# Shaping a minibinder against a Leptospira anti-sigma factor antagonist

The target, an anti-sigma factor antagonist from Leptospira: MDYTEESENGNLLLHLEGNLDMLNAGILKERMLEAVKTNYTYIILDLSNVGFVDSSGFGLLILINEKLKNLGKNKLRIANVSRSVQQVFRISKISEVVDVFPTVEEALH

The starting binder, 79 residues long: PSEDLRILLAERADARRNLPYLQRRLPRLKRAYGEAIAAGESEGAIARARLRVEVGPDEIAAQLKAIRMLEKLIAEELA

Structure prediction before any mutation:
Amino acid sequence: MDYTEESENGNLLLHLEGNLDMLNAGILKERMLEAVKTNYTYIILDLSNVGFVDSSGFGLLILINEKLKNLGKNKLRIANVSRSVQQVFRISKISEVVDVFPTVEEALH
Amino acid sequence: PSEDLRILLAERADARRNLPYLQRRLPRLKRAYGEAIAAGESEGAIARARLRVEVGPDEIAAQLKAIRMLEKLIAEELA
Repeated sequence: MDYTEESENGNLLLHLEGNLDMLNAGILKERMLEAVKTNYTYIILDLSNVGFVDSSGFGLLILINEKLKNLGKNKLRIANVSRSVQQVFRISKISEVVDVFPTVEEALH
Repeated sequence: PSEDLRILLAERADARRNLPYLQRRLPRLKRAYGEAIAAGESEGAIARARLRVEVGPDEIAAQLKAIRMLEKLIAEELA
């Protein structure tokens, strides 16, 4: 799992590449945990280059979102979920835990 | 079984395999943190090792929540 980042109008945007699971999330997880403590308005994950998310990836999303919630911060935002990942998100109801948007532009709104 | 049920069962199996990995990893992270201190590693390395230990229980809790969500959905699909 690799990522690049941008900061825009007090938001953090992370462009993910690869598979989202807890085993591969090492540096990404540490960056997100640091970002939770930083005063960003929204933390946004761009999943346009993510081909697979499994239940350990769900665990990561839940972990970060719970930490944001405990600090009284806005929910984690997810954008550009591929059709195959959308199906898994729908069936697993992860969209009830985090906020999902069709595009990064909408997630920045 | 339906396609939705097949996906849910596969995700639950994966989550159930990952949980004991996280549980076994936590004591290993605690040892690595103690070893980093004893070896006099950099402040940054020690801080990263400490963070991994601190977050470990929360990772386990998040994976358990994912399992509970999947178990509920599987039960609803079978009803």

The site is mostly helical. It includes the target's nonpolar Phe58, Ile62, Leu63 and Ile91, its polar Ser55, and its charged Lys29, Glu30, Lys67 and Arg90. Two binder helices lie against it.

All structures and effects on binding here are a prediction model's presumably reasonable guesses, and none is measured. Each step makes one or two swaps in the template, the best design so far. Residues belong to the binder unless marked as the target's.

## Step 1

What does Asp4→Ile/Leu73→Tyr do?

Result: The pair is predicted to impair binding and is dropped. Ile4, in helix 1, still touches target Ile91 but loses aspartate's salt bridge to target Arg90. Tyr73, in helix 2, keeps leucine's contacts and adds a hydrogen bond to target Glu96. The lost bridge may be the cost, but neither swap is tested alone.

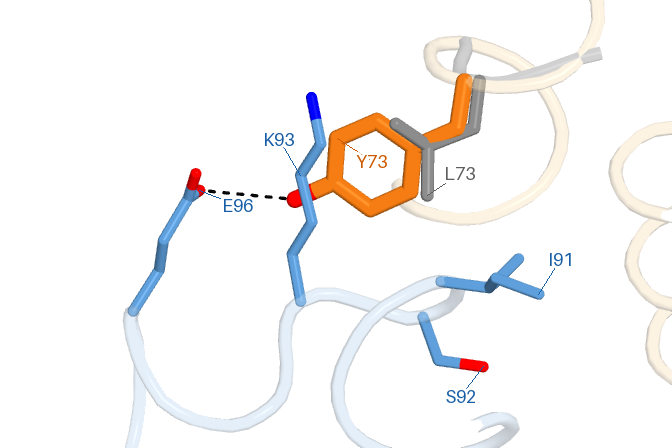
Leu73→Tyr with target Ser92, Lys93 and Glu96, showing the old side chain in gray, the new in orange and target residues in blue. Dashes in these pictures mark polar contacts in a single prediction; the text goes by what most predictions agree on, which may be fewer bonds.

## Step 2

How does Arg52→Ser fare?

Result: Predicted binding is about unchanged, and the template stays. Serine gives up a salt bridge from helix 2 to target Glu30, which suggests that this charge pair contributes little.

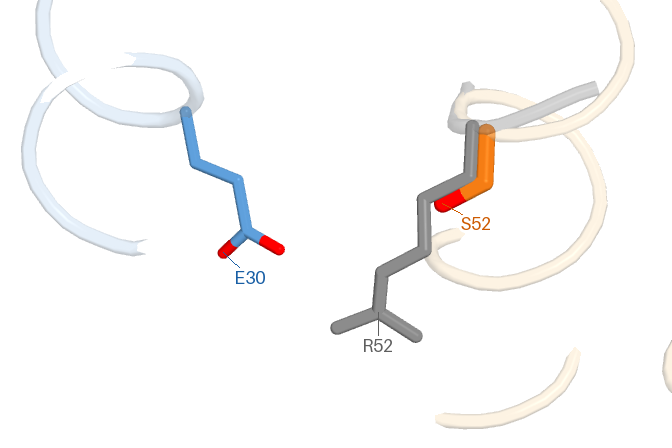
Arg52→Ser with target Glu30.

## Step 3

What follows from Glu11→Met/Leu51→Met?

Result: These swaps are predicted to improve binding greatly, and both enter the template. In helix 1, Met11 gives up glutamate's hydrogen bonds to target Ser55, keeps contact with target Phe58 and reaches target Val88. In helix 2, Met51 rests against target Glu30 and Leu33, where leucine only grazes the latter. Removing a charge from nonpolar surroundings plausibly helps, though either swap could contribute.

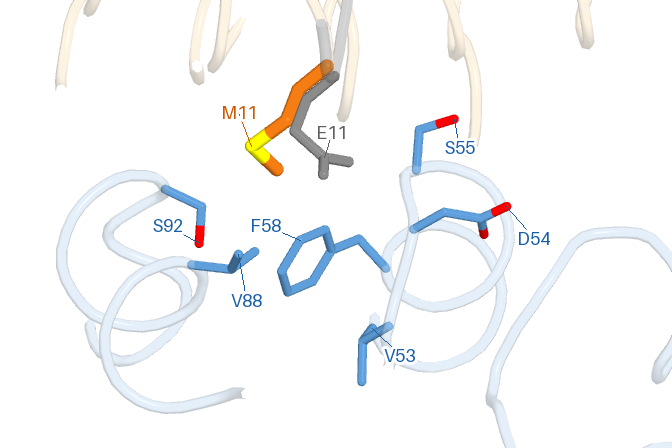
Glu11→Met with target Ser55, Phe58 and Val88.

## Step 4

What is the effect of Gln63→Met?

Result: The swap is predicted to improve binding and is carried forward. Glutamine, in helix 2, only brushes target Ser55, Ser56 and Gly59, whereas methionine settles against target Ser55. Asn18 also gains a hydrogen bond to target Ser56. A flexible nonpolar chain may fit here better than an amide without a partner.

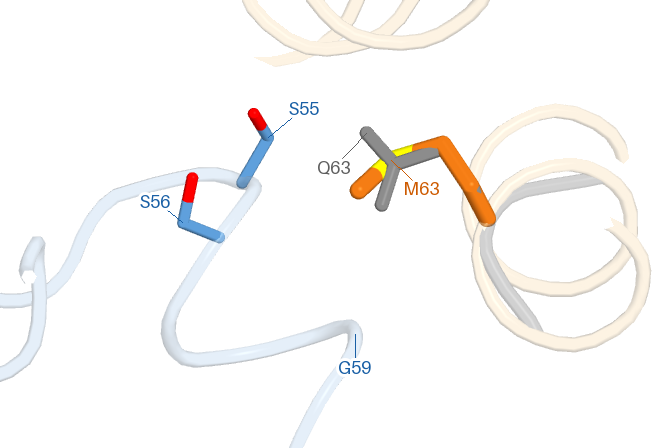
Gln63→Met with target Ser55, Ser56 and Gly59.

## Step 5

How does Lys65→Val/Glu76→Phe compare with the template?

Result: It is predicted to impair binding, so neither helix 2 swap stays. Val65 retains contact with target Ile62 but loses the salt bridge to target Glu66. Position 76 has no lasting target contact either way, and the contacts leave the cause unsettled.

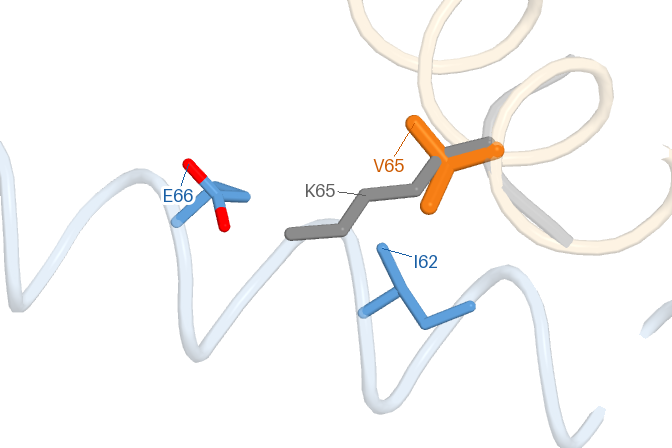
Lys65→Val with target Ile62 and Glu66.

## Step 6

What happens with Asp14→Thr/Ala62→Lys?

Result: The pair is predicted to impair binding severely and is discarded. No reliable bound arrangement emerges, so the new contacts are unknown. In the template, Asp14 hydrogen-bonds to target Ser55, and Ala62 sits against target Ile62 and Leu63. A long, charged lysine may not fit that nonpolar spot, and threonine may fail to replace aspartate's bonds.

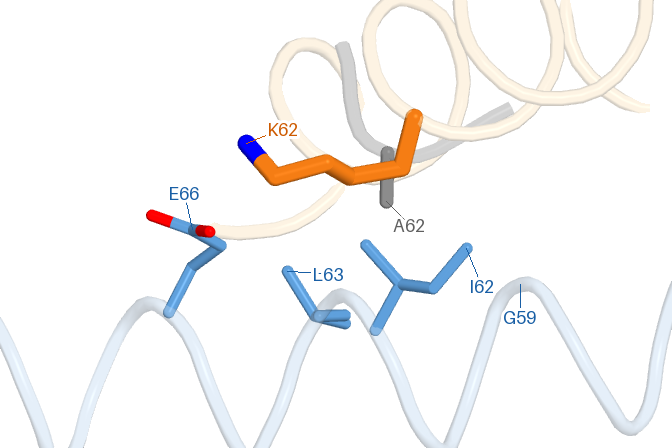
Ala62→Lys with target Gly59, Ile62 and Leu63.

## Step 7

What does Leu8→Val/Arg48→Met change?

Result: Together they are predicted to impair binding, and the template stands. Val8, in helix 1, still meets target Ile91, while Met48 skims target Glu30 from a previously unengaged position. The shorter valine may cover its partner less well, though the contacts show no clear cause.

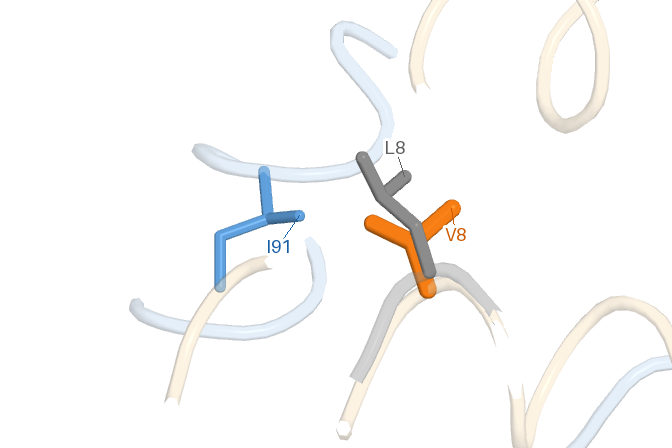
Leu8→Val with target Ile91.

## Step 8

How does the design respond to Leu19→Tyr/Lys65→Tyr?

Result: Binding is predicted to hold steady, and neither swap is adopted. Position 19 has no stable target contact before or after. Tyr65 keeps touching target Ile62 and trades the bridge to target Glu66 for contact with target Val97, which Met69 loses. These changes may cancel.

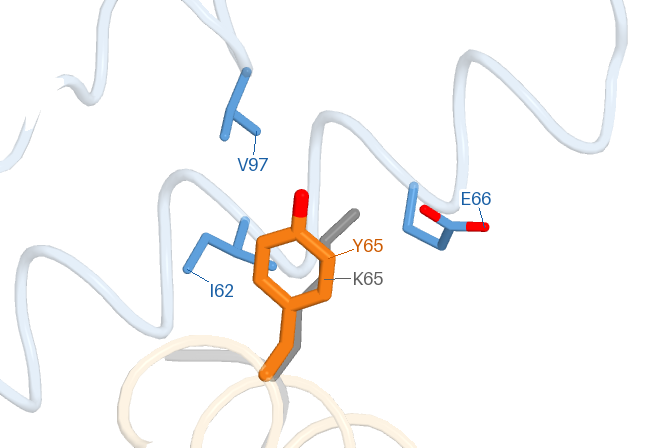
Lys65→Tyr with target Ile62, Glu66 and Val97.

## Step 9

What comes of Ala45→Glu/Arg52→Asp?

Result: Little change in binding is predicted, so the template remains. Position 45 engages the target with neither side chain, and Asp52 loses the bridge to target Glu30. As in step 2, that bridge looks dispensable, perhaps because water competes for both charges.

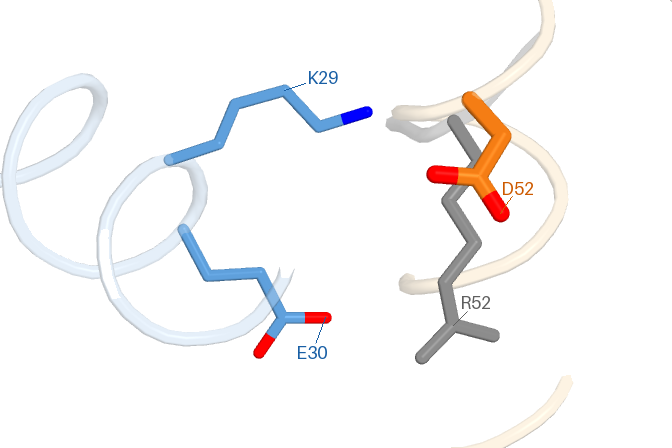
Arg52→Asp with target Lys29 and Glu30.

## Step 10

Where does Ala15→Gln/Leu73→Lys lead?

Result: It is predicted to impair binding sharply and is set aside. Gln15 touches target Ser55 more closely than alanine does, but Met63 loses its contact there and Asn18 its bond to target Ser56. Lys73 loses leucine's contact with target Ser92 and puts a positive charge beside target Lys93. Crowding and repulsion are both plausible causes.

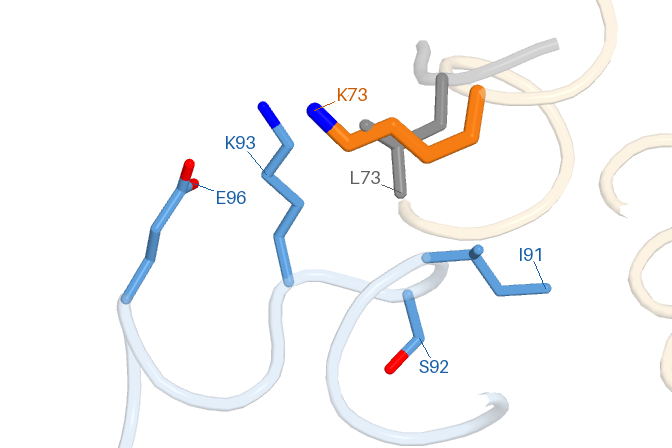
Leu73→Lys with target Ser92, Lys93 and Glu96.

## Step 11

What does Lys65→Tyr/Ala66→Phe do?

Result: The pair is predicted to improve binding and joins the template. Ala66, in helix 2, hardly reaches target Ile62, whereas phenylalanine lies against target Ser55, Phe58 and Ile62. Tyr65 stays on target Ile62 without lysine's salt bridge. Since the pair containing Tyr65 in step 8 is neutral, the likelier source of the gain is Phe66 covering nonpolar surface.

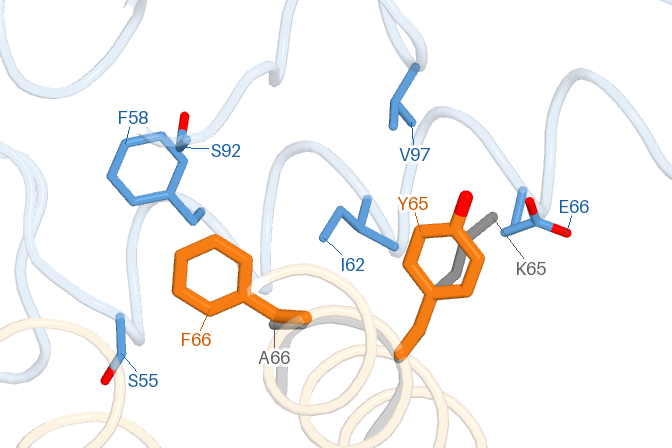
Lys65→Tyr/Ala66→Phe with target Ser55, Phe58, Ile62 and Glu66.

## Step 12

How does Arg25→Gly fare?

Result: Predicted binding stays much the same, and Arg25 is retained. Glycine removes a positive charge near target Lys29. Either that repulsion is weak, or glycine's tendency to loosen a helix offsets the relief.

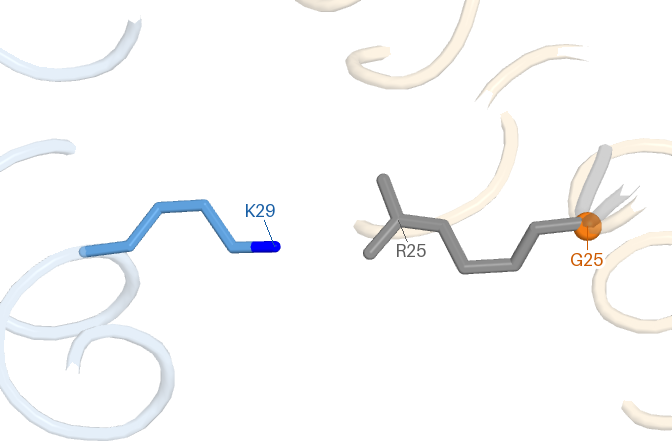
Arg25→Gly with target Lys29.

## Step 13

What follows from Leu8→Gly/Met51→Ser?

Result: These swaps are predicted to impair binding and are not kept. Gly8 scarcely meets target Ile91, and Ser51 loses methionine's contacts with target Glu30 and Leu33. Both remove nonpolar surface, and glycine may also weaken helix 1.

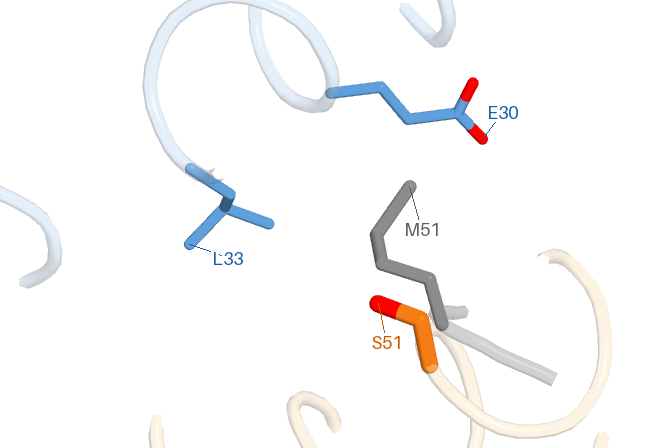
Met51→Ser with target Glu30 and Leu33.

## Step 14

What is the effect of Met51→Arg?

Result: Binding is predicted to be roughly unaffected, and Met51 stays. Arginine also loses the contacts with target Glu30 and Leu33, so they appear to matter little. By inference, Gly8 is the likelier problem in step 13, and Met11 the likelier benefit in step 3.

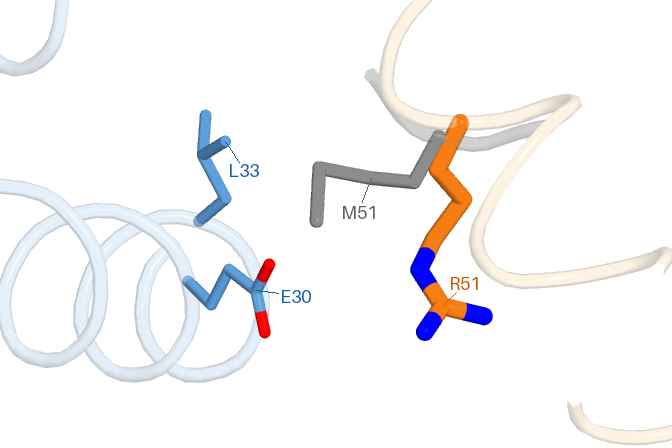
Met51→Arg with target Glu30 and Leu33.

## Step 15

What happens with Asp4→Trp/Met11→Tyr?

Result: The combination is predicted to impair binding and is dropped. Trp4 touches target Ile91 but forfeits the bridge to target Arg90, as in step 1. Tyr11 keeps contact with target Phe58 and adds others, including a hydrogen bond to the backbone of target Val53. The lost bridge may outweigh these additions, or the rigid ring may fit less comfortably than methionine.

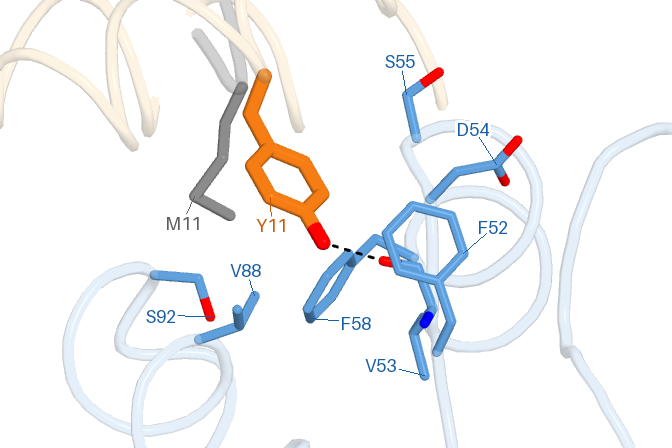
Met11→Tyr with target Val53, Asp54, Phe58 and Val88.

## Step 16

How does Asn18→Thr/Tyr65→Lys compare with the template?

Result: Predicted binding is about level, leaving the template as it is. Thr18, in helix 1, keeps a hydrogen bond to target Ser55, loses the one to target Ser56 and touches target Met22. Lys65 regains the bridge to target Glu66 but sits near the like charge of target Lys69. Both exchanges may be roughly even.

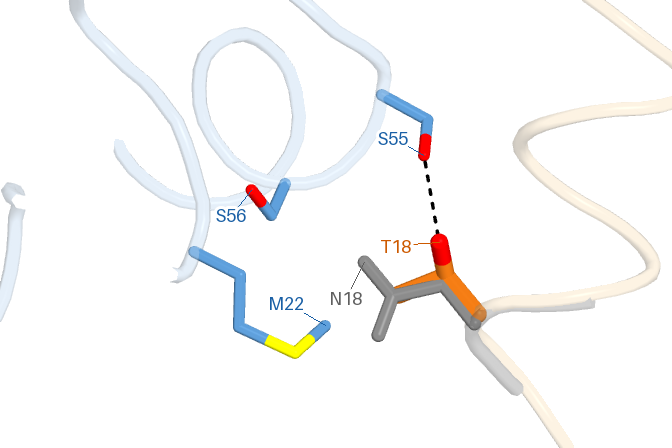
Asn18→Thr with target Met22, Ser55 and Ser56.

## The final design

The best design comes from step 11 and carries Glu11→Met/Leu51→Met/Gln63→Met/Lys65→Tyr/Ala66→Phe. Together these swaps are predicted to improve binding greatly over the start, and the interface is modelled with confidence.

Its sequence: PSEDLRILLAMRADARRNLPYLQRRLPRLKRAYGEAIAAGESEGAIARARMRVEVGPDEIAAMLYFIRMLEKLIAEELA

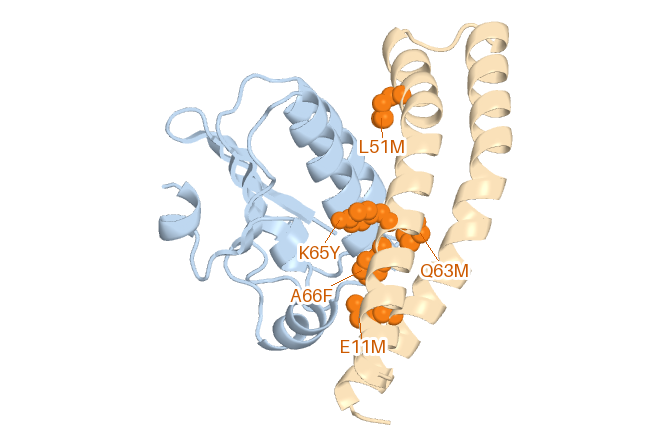
The final complex, with the target in pale blue, the binder in pale orange and side chains that differ from the start as orange spheres.

## What this target wants

The predictions favor nonpolar side chains around target Ser55, Phe58 and Ile62: flexible methionines at binder positions 11 and 63, an aromatic ring at 66 and probably a small residue at 62. They also favor keeping Leu8 against target Ile91, Leu73 against target Ser92 and Lys93, Asp4 paired with target Arg90, and Asp14 bonded to target Ser55. Apart from Met63, these preferences are inferred from paired swaps.

Binder positions 25, 51 and 52 appear more tolerant, and 65 seems to accept lysine or tyrosine. The predictions argue against lysine at 62 or 73, a shorter side chain at 8, extra bulk at 15 and loss of the acid at 4.